The target is a cyclic nucleotide-binding protein from Nitrospirota, possibly one domain of a longer protein.
Target sequence: MRKIVDKLKFSAGDLVVKEGSFGDSIYLILSGTVEISKNVKGKKAVIAILEKGAIIGELSFIDKKPRPASGRAISDVEIGVIDKEFIDSEINKMSYEFSLLLNALAERLRTTIEEYAALKAEHERLKEKIGIASRAEKP
The binder is a nanobody of 116 residues, numbered straight along the chain rather than by an antibody scheme.
Starting binder sequence: QVQLQESGGGLVQAGGSLRLSCAASGNTSNIALTGWYRQAPGKEREFVAGITSGGTNYADSVKGRFTISRDNAKNTVYLQMNSLKPEDTAVYYCAAVERIFPEWYWGQGTQVTVSS

Here is the predicted structure of the unmutated complex.
């Protein structure tokens, strides 16, 4: 994509974006794999696995709210930083009505992410409570 | 649910080779990444190599020496480790993560010991 203005490399384990941080950079995964997760009451809930071609950070760019989730490299990763001035100019050409639609979709997605993360966290809590959780107790 | 079983670890002299195997069972149709991680005593678990739909990926410390491959008919992933060094000594874990409703699955680990 010719709209990439920088490239960044991450080792497995490195944080690409942090949940709750303020930022509107948009990234394109050029290689490797990124795990998307939320902290729900002190527990990590993995909500997505993103690969080459996926975009990270689009929600915060659209609605200017904090990052809804963390992105962490689970392999060596290279990302492209997308030119946000270019994308801002394209967004500014939108009609008011289309802008309302885009923000409504962003809000609905944030709500869905929160509900999904809560479900993942509750699922893990129930497994631990009844002793089903795998913690390497059997091969 | 996915179960992973590693095999092929052991003791080898520096410069030698080993081949690790990871047999997967259960429903493997939803796996985004299958790979190898390792943990040396007193260290955090680190990525070694992985396979995704986008191809293979390696940690810098093993590039050119290790090769990951897959036999889909056997649901088995291999790690060919060549030119082994004492610093490769670790417990090697096979791992997989699902794409949809992601969960991580880990094998119990296989010890690799490289003597100088």
């Amino acid at each position: 994509m010719r709209k990439i203005v920088d490239k960044l490399k991450f080792s497995a384990g490195d944080l690409v974006v942090k949940e709750g941080s303020f930022g509107d950079s948009i990234y394109l995964i050029l290689s490797g794999t990124v795990e998307i997760s939320k902290n729900v009451k002190g527990k990590k809930a993995v909500i997505a696995i993103l690969e080459k071609g996926a975009i990270i950070g689009e929600l915060s760019f659209i609605d200017k709210k904090p990052r809804p989730a963390s992105g962490r490299a689970i392999s060596d990763v290279e990302i492209g930083v997308i030119d946000k001035e270019f994308i801002d100019s394209e967004i500014n050409k939108m009609s008011y009505e289309f802008s309302l639609l885009l923000n409504a979709l962003a809000e609905r997605l944030r709500t869905t992410i929160e509900e999904y993360a809560a479900l993942k966290a509750e699922h893990e809590r129930l497994k631990e409570k009844i002793g089903i959780a795998s913690r390497a107790e059997k091969p | 649910q996915v179960q992973l079983q590693e095999s092929g670890g052991g003791l080898v002299q520096a410069g030698g080779s080993l081949r690790l195997s990871c047999a997967a069972s259960g429903n493997t149709s939803n796996i985004a990444l299958t790979g190898w991680y390792r943990q040396a005593p007193g260290k955090e678990r680190e990525f070694v190599a992985g396979i995704t739909s986008g191809g293979t990926n390696y940690a810098d410390s093993v590039k050119g020496r290790f090769t990951i491959s897959r036999d889909n008919a056997k649901n088995t992933v291999y790690l060919q480790m060549n030119s082994l060094k004492p610093e490769d000594t670790a417990v090697y874990y096979c791992a997989a993560v699902e794409r949809i409703f992601p969960e991580w699955y880990w094998g119990q680990g296989t010890q690799v010991t490289v003597s100088s």
Every structure and every change in binding described here was computed; none of it was measured at the bench.

The first variant carried three mutations: leucine 33 to isoleucine, arginine 99 to glutamine and phenylalanine 101 to tyrosine. With all three applied, contact with the target was predicted to weaken greatly. In the starting binder, Leu33 in CDR1 packed against target Ile74, while in CDR3 Arg99 formed a salt bridge with target Glu51 and Phe101 lay against target Tyr116. The variant had no reliable predicted pose, so its new contacts can't be read. A likely contributor is Gln99, which has no charge to offer Glu51. The starting binder remained the reference.

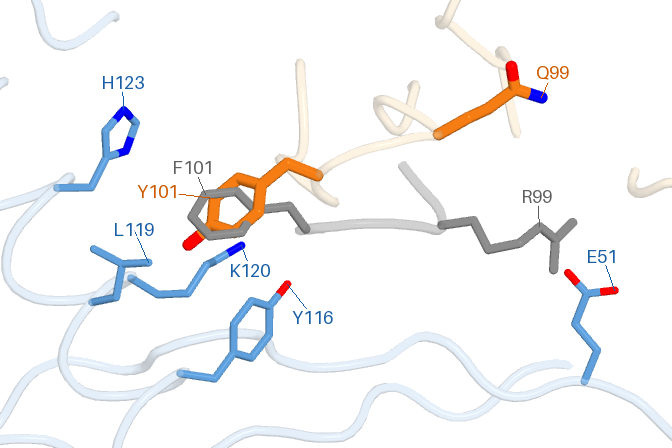
Phenylalanine 101 to tyrosine and arginine 99 to glutamine, laid onto the earlier pose, with old side chains gray, new ones orange and target residues Glu51, Tyr116, Leu119, Lys120 and His123 blue. Here and below, any dashes link polar atoms that lie close in one sampled model; the text follows the consensus of the predictions, so the two can differ.

Next came leucine 33 to asparagine, glycine 54 to arginine and phenylalanine 101 to tyrosine. For this binder, the combination was predicted to hinder binding, though the drop was plain rather than large. Leu33 and Phe101 had the same jobs as before, against target Ile74 and Tyr116. Gly54, in CDR2, had no lasting contact to lose. The modelled placement of the variant was again too uncertain to interpret. Asparagine is polar, which probably suits the greasy Ile74 less well than leucine does. None of the three was kept.

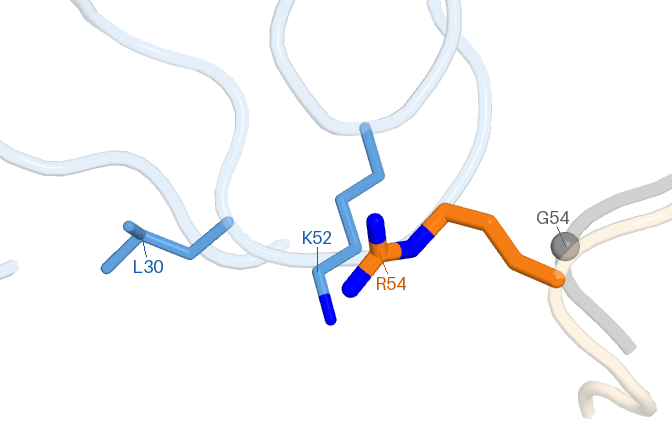
Glycine 54 to arginine, laid onto the earlier pose, near target residues Leu30 and Lys52.

The third variant, alanine 32 to valine, leucine 33 to methionine and phenylalanine 101 to glycine, was built from the same reference. Toward the target, it was predicted to be a much weaker binder. Ala32 and Leu33 sit side by side in CDR1, packing on target Ile49 and Ile74 respectively, and Phe101 covered target Tyr116. No dependable pose emerged for the replacements. Glycine has no side chain, so the aromatic packing on Tyr116 would have gone, which may explain part of the loss. The reference did not change.

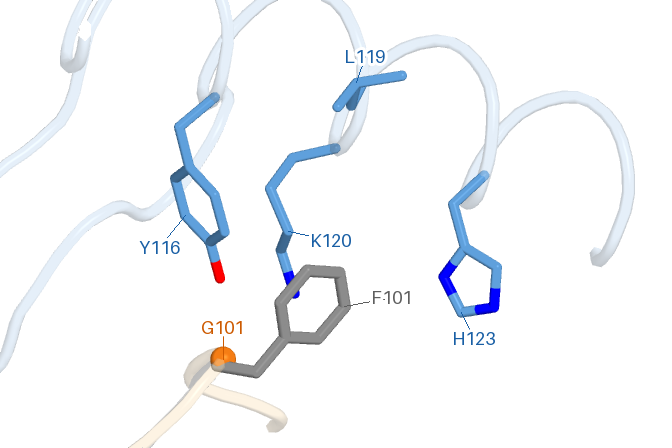
Phenylalanine 101 to glycine, with target residues Tyr116, Leu119, Lys120 and His123.

Then CDR2 took three mutations at once: serine 53 to glycine, asparagine 57 to glutamine and tyrosine 58 to arginine. The binder with these was predicted to underperform the reference by a wide margin. Ser53 had hydrogen-bonded to target Glu51. Asn57 had packed on target Ser75, and its side chain had hydrogen-bonded to the backbone of target Asp76, which Tyr58 only grazed. The variant's own contacts could not be modelled with confidence. Gly53 has no side chain to hydrogen-bond to Glu51, a plausible part of the cost. All three mutations were dropped.

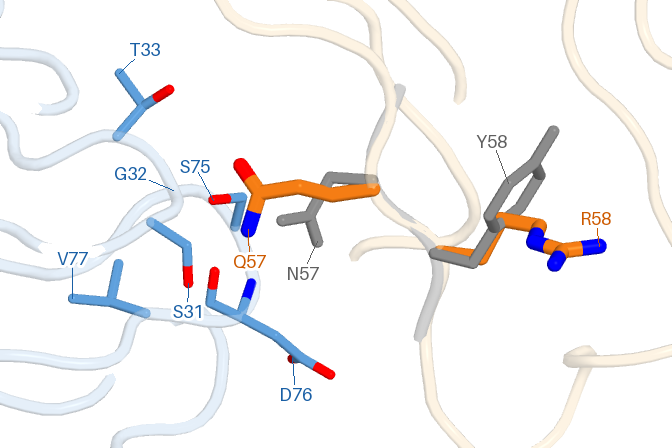
Asparagine 57 to glutamine and tyrosine 58 to arginine, laid onto the earlier pose, with target residues Ser31, Gly32, Thr33, Ser75, Asp76 and Val77.

Logged next: tyrosine 58 to arginine again, with phenylalanine 101 to leucine and glutamic acid 103 to serine. Predicted affinity for the target: much worse. In the reference, Tyr58 made only slight contact with target Asp76 and Glu103, in CDR3, only slight contact with target Lys127, so Phe101 on Tyr116 was the most substantial contact being altered. The prediction did not settle on a believable pose for the variant. Leucine is greasy but not aromatic, and that may not be enough beside Tyr116. The reference carried on as it was.

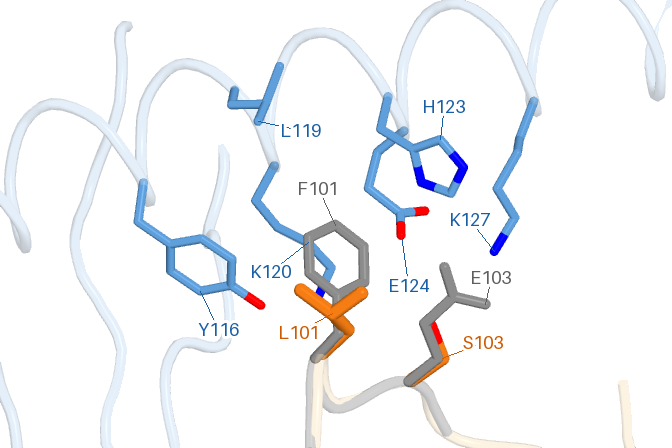
Phenylalanine 101 to leucine and glutamic acid 103 to serine, with target residues Tyr116, Leu119, Lys120, His123, Glu124 and Lys127.

Another variant combined leucine 33 to methionine, serine 53 to proline and proline 102 to arginine. Bottom line on the trio: much poorer predicted binding. Pro102, in CDR3, had packed across target Val46, Ile47, Ala48 and Ile49, and its backbone had hydrogen-bonded to target Lys120. Leu33 had its place on Ile74, and Ser53 its hydrogen bond to Glu51. No firm pose was available for comparison. Putting a long, charged arginine against that mostly greasy stretch was probably unfavorable. Nothing was carried forward.

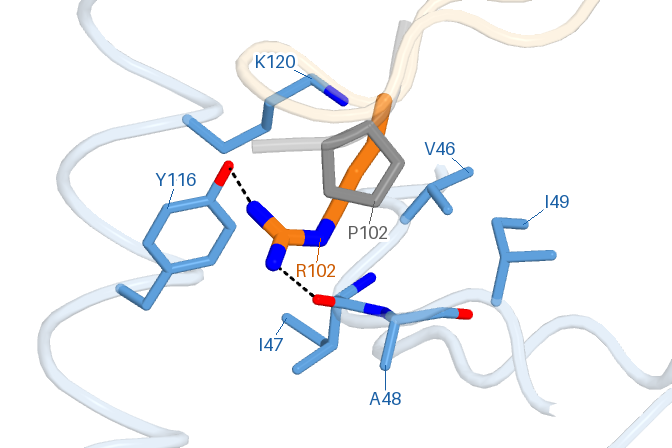
Proline 102 to arginine, with target residues Val46, Ile47, Ala48, Ile49, Tyr116 and Lys120.

The following variant had leucine 33 to phenylalanine, isoleucine 100 to glycine and glutamic acid 103 to tyrosine. When these were applied together, contact with the target was expected to weaken greatly. Leu33 packed on target Ile74; the two CDR3 residues did little, Ile100 having no steady contact and Glu103 only skimming target Lys127. The variant's pose was too doubtful to show what replaced them. Phenylalanine is bulkier than leucine and may have fitted poorly at Ile74, but the trial can't separate the three. The reference held.

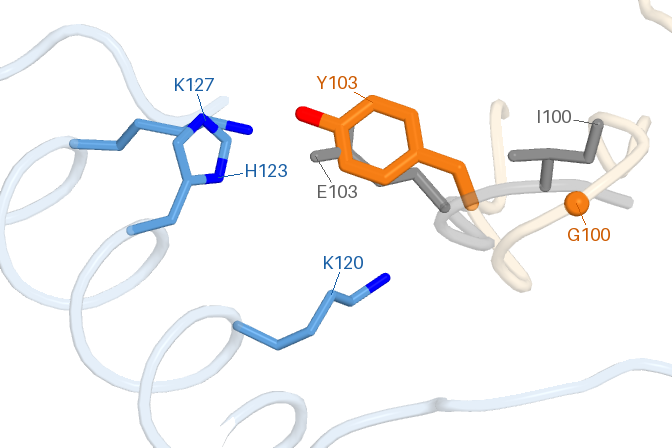
Glutamic acid 103 to tyrosine and isoleucine 100 to glycine, laid onto the earlier pose, with target residues Lys120, His123 and Lys127.

After that came serine 53 to arginine, glutamic acid 98 to valine and tryptophan 104 to isoleucine. For this binder, the set was predicted to hinder binding severely. Trp104, in CDR3, had done two things: it hydrogen-bonded to target Glu35 and packed on target Ile74. Ser53 bonded to Glu51, and Glu98 merely brushed target Ile49. The new side chains could not be placed with any certainty. Isoleucine can pack but cannot make a side-chain hydrogen bond, so losing the one to Glu35 is a reasonable suspect. The reference stayed put.

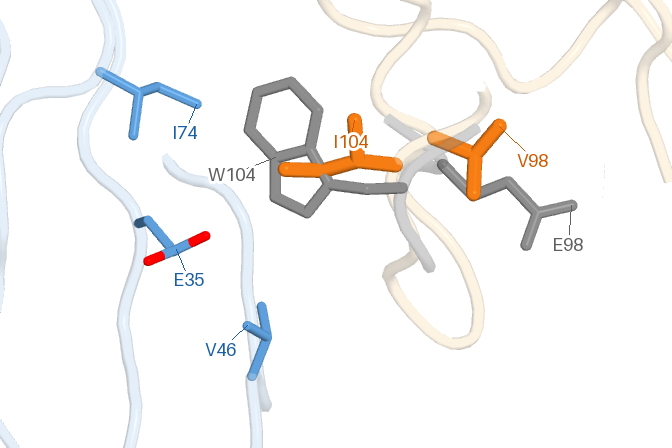
Tryptophan 104 to isoleucine and glutamic acid 98 to valine, with target residues Glu35, Val46 and Ile74.

Leucine 33 to valine, asparagine 57 to valine and tyrosine 58 to phenylalanine were tried next, in a variant built from the same reference. Toward the target, it was predicted to be far weaker. Leu33 packed on Ile74, Asn57 touched Ser75 and hydrogen-bonded to the backbone of Asp76, and Tyr58 had only its light contact with Asp76. The model offered no usable pose. Valine's side chain cannot hydrogen-bond, so the link from position 57 to Asp76 would have been lost, perhaps accounting for some of the drop. These mutations were set aside.

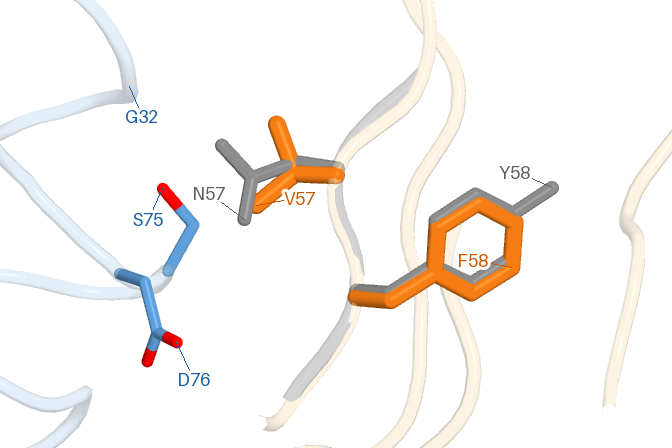
Asparagine 57 to valine and tyrosine 58 to phenylalanine, laid onto the earlier pose, with target residues Gly32, Ser75 and Asp76.

Threonine 52 to serine, proline 102 to glycine and glutamic acid 103 to tyrosine followed. The binder with these three was predicted to outbind the reference by a wide margin, and it became the new reference. Ser52, in CDR2, lightly touched target Thr33 and Glu51. Gly102 gave up proline's broad packing, keeping slight contact with target Glu35 and Val46. Tyr103 gained hydrogen bonds to target Glu124 and Lys127 and packed on Glu124. Elsewhere, Phe47 and Asn57 shifted their packing, Gly54's backbone bonded to Glu51, and Val97 left Ile49. The new tyrosine contacts may have helped, but no single mutation can be credited.

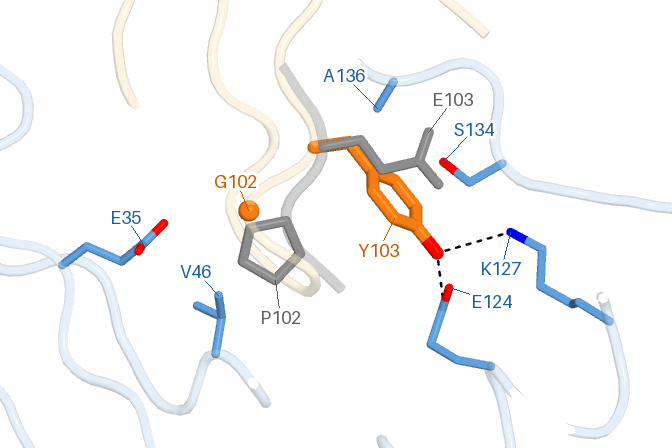
Proline 102 to glycine and glutamic acid 103 to tyrosine, with the old binder laid onto the new pose and target residues Glu35, Val46, Glu124, Lys127, Ser134 and Ala136.

On that new reference, two mutations were made: glycine 54 to aspartic acid and tyrosine 103 to serine. Logged as a pair, with predicted affinity for the target: much worse. Gly54 had its backbone hydrogen bond to target Glu51, and Tyr103 had its contacts with Glu124 and Lys127. The variant lacked a trustworthy pose. Asp54 would put a negative charge near the negative Glu51, a likely source of repulsion, though the smaller Ser103 could also have contributed. Gly54 and Tyr103 were retained.

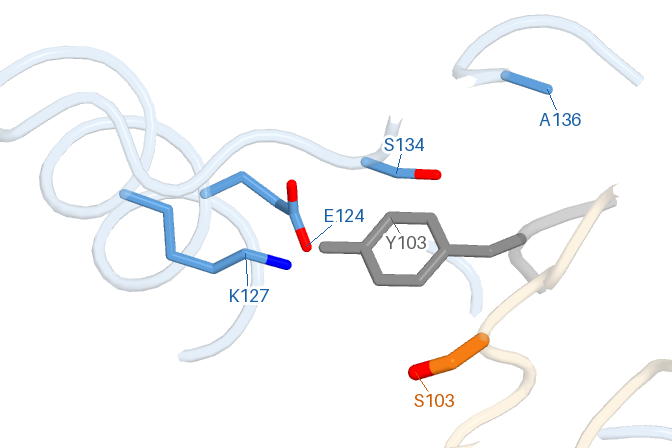
Tyrosine 103 to serine, with target residues Glu124, Lys127, Ser134 and Ala136.

Tyrosine 58 to phenylalanine came back, this time with tyrosine 103 to glutamic acid. Bottom line on the pair: better predicted binding, a plain gain, and both were carried forward. Position 58 had no steady target contact before or after. At 103, tyrosine's hydrogen bonds and packing gave way to a salt bridge between Glu103 and target Lys127, with target Glu124's like charge close by. The salt bridge probably outweighed that repulsion, but the pair was not split. Glutamic acid was also the starting residue at 103, now in a changed CDR3.

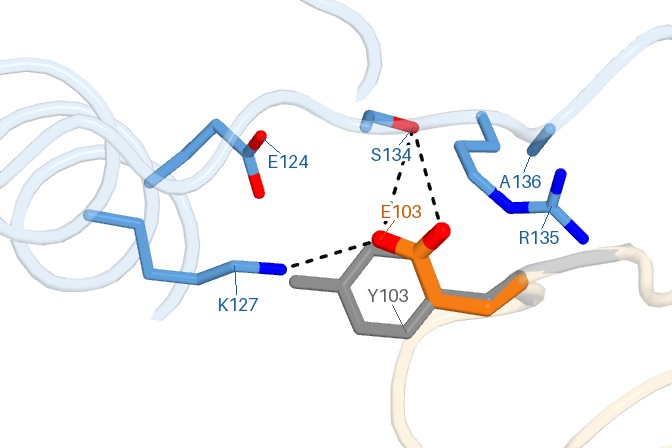
Tyrosine 103 to glutamic acid, with target residues Glu124, Lys127, Ser134, Arg135 and Ala136.

The next variant brought serine 53 to arginine, asparagine 57 to glutamic acid and arginine 99 to aspartic acid. When they were applied, contact with the target was predicted to weaken greatly. Ser53 and Arg99 both engaged target Glu51, by hydrogen bond and salt bridge, while Asn57 packed on target Gly32 and hydrogen-bonded to the backbone of Asp76. No pose was solid enough to read. Asp99 would swap attraction to Glu51 for repulsion, which seems a likely part of the damage. The reference was left alone.

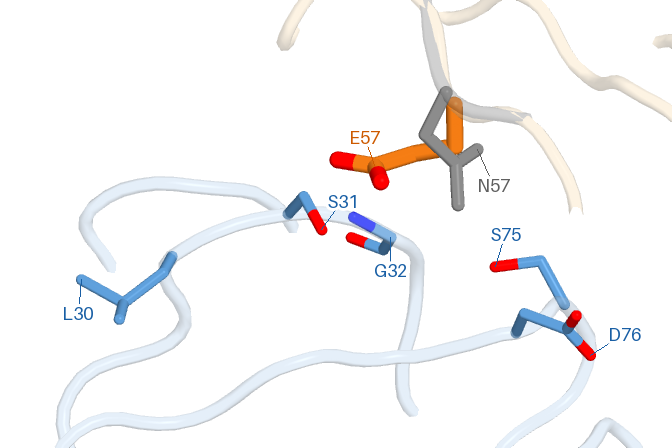
Asparagine 57 to glutamic acid, laid onto the earlier pose, with target residues Leu30, Ser31, Gly32, Ser75 and Asp76.

Phenylalanine 58 back to tyrosine, with isoleucine 100 to glycine, made the next variant. For this binder, the pair was predicted to hinder binding, a plain loss rather than a large one. This time the contacts could be compared. Position 58 still had no steady contact, and the backbone at 100 kept its hydrogen bond to target Lys120. Tyr93 and Trp106 of the binder even gained packing on target Pro139 and Glu137. The contacts therefore don't explain the drop. Phe58 and Ile100 stayed.

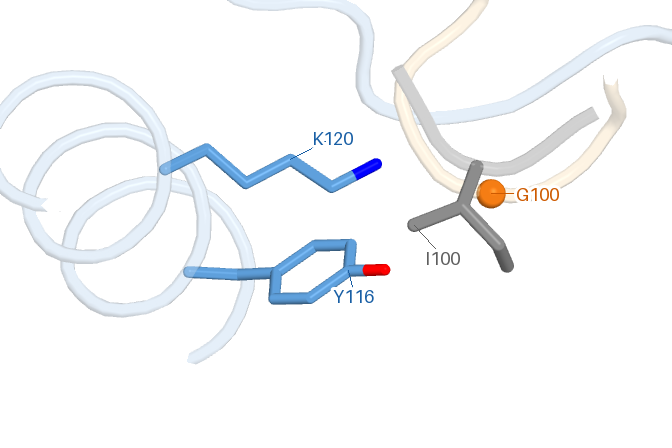
Isoleucine 100 to glycine, with target residues Tyr116 and Lys120.

Then CDR3 was changed at three places: phenylalanine 101 to serine, glycine 102 to alanine and tryptophan 104 to leucine. Toward the target, this variant was predicted to be a much weaker binder than the reference it was built from. By this stage Phe101 packed on target Lys120 and His123, Trp104 packed on Ile74, and Gly102 only lightly met Glu35 and Val46. The replacements had no confidently modelled contacts. Two aromatic side chains were lost together, probably costing packing surface. The reference kept its CDR3.

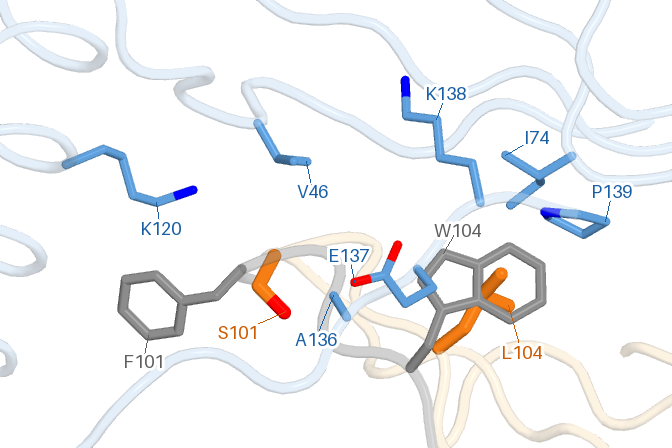
Phenylalanine 101 to serine and tryptophan 104 to leucine, laid onto the earlier pose, with target residues Val46, Ile74, Lys120, Ala136, Glu137, Lys138 and Pro139.

Serine 52 to glycine, arginine 99 to tryptophan and phenylalanine 101 to tyrosine were also combined. The binder with them was predicted to underperform the reference badly. Ser52 had light contact with Thr33 and Glu51, Arg99 held its salt bridge with Glu51, and Phe101 packed on Lys120 and His123. The variant's pose was not dependable. Tryptophan has no positive charge to pair with Glu51, so the lost salt bridge is again a fair suspect. None of these was adopted.

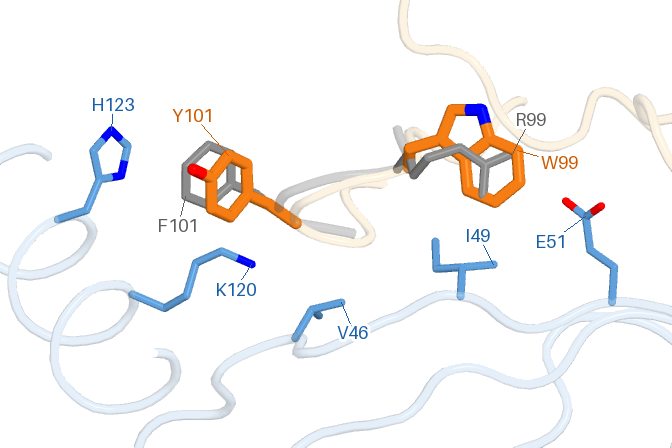
Phenylalanine 101 to tyrosine and arginine 99 to tryptophan, laid onto the earlier pose, with target residues Val46, Ile49, Glu51, Lys120 and His123.

The best design overall was therefore the variant that paired Phe58 with Glu103. It differs from the start at three positions, Ser52, Phe58 and Gly102, and is predicted to bind far better.
Final binder sequence: QVQLQESGGGLVQAGGSLRLSCAASGNTSNIALTGWYRQAPGKEREFVAGISSGGTNFADSVKGRFTISRDNAKNTVYLQMNSLKPEDTAVYYCAAVERIFGEWYWGQGTQVTVSS

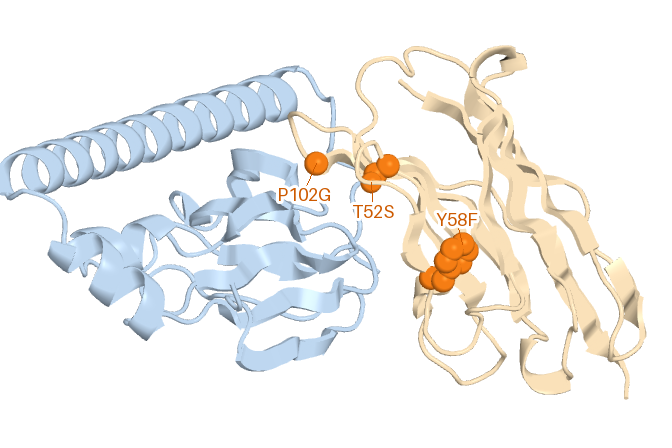
The whole final complex, with the target pale blue, the binder pale orange and the side chains that differ from the start shown as orange spheres.

As for what this target wants, the predictions favor a positive charge at 99 facing Glu51: glutamine, aspartic acid and tryptophan all appeared in losing variants. They also favor a small, hydrogen-bonding serine at 53, leucine at 33 against Ile74, and asparagine at 57 reaching the Asp76 backbone. Phenylalanine at 101 and tryptophan at 104 look worth keeping for their aromatic packing. Every substitution at these positions lost, but always in company, so the individual costs are unknown.

Position 102 seems to favor glycine in the improved design, with arginine and alanine both in losing sets. At 103, glutamic acid facing Lys127 is favored; tyrosine appeared in one losing and one winning set, and serine only in losers. Ser52 and Phe58 came in with winning sets, but their contacts are slight or absent, so their own value is uncertain. Keeping Ile100 and Gly54 is also the safer choice. Above all, avoid placing negative charge near Glu51 or giving up the positive charge that pairs with it.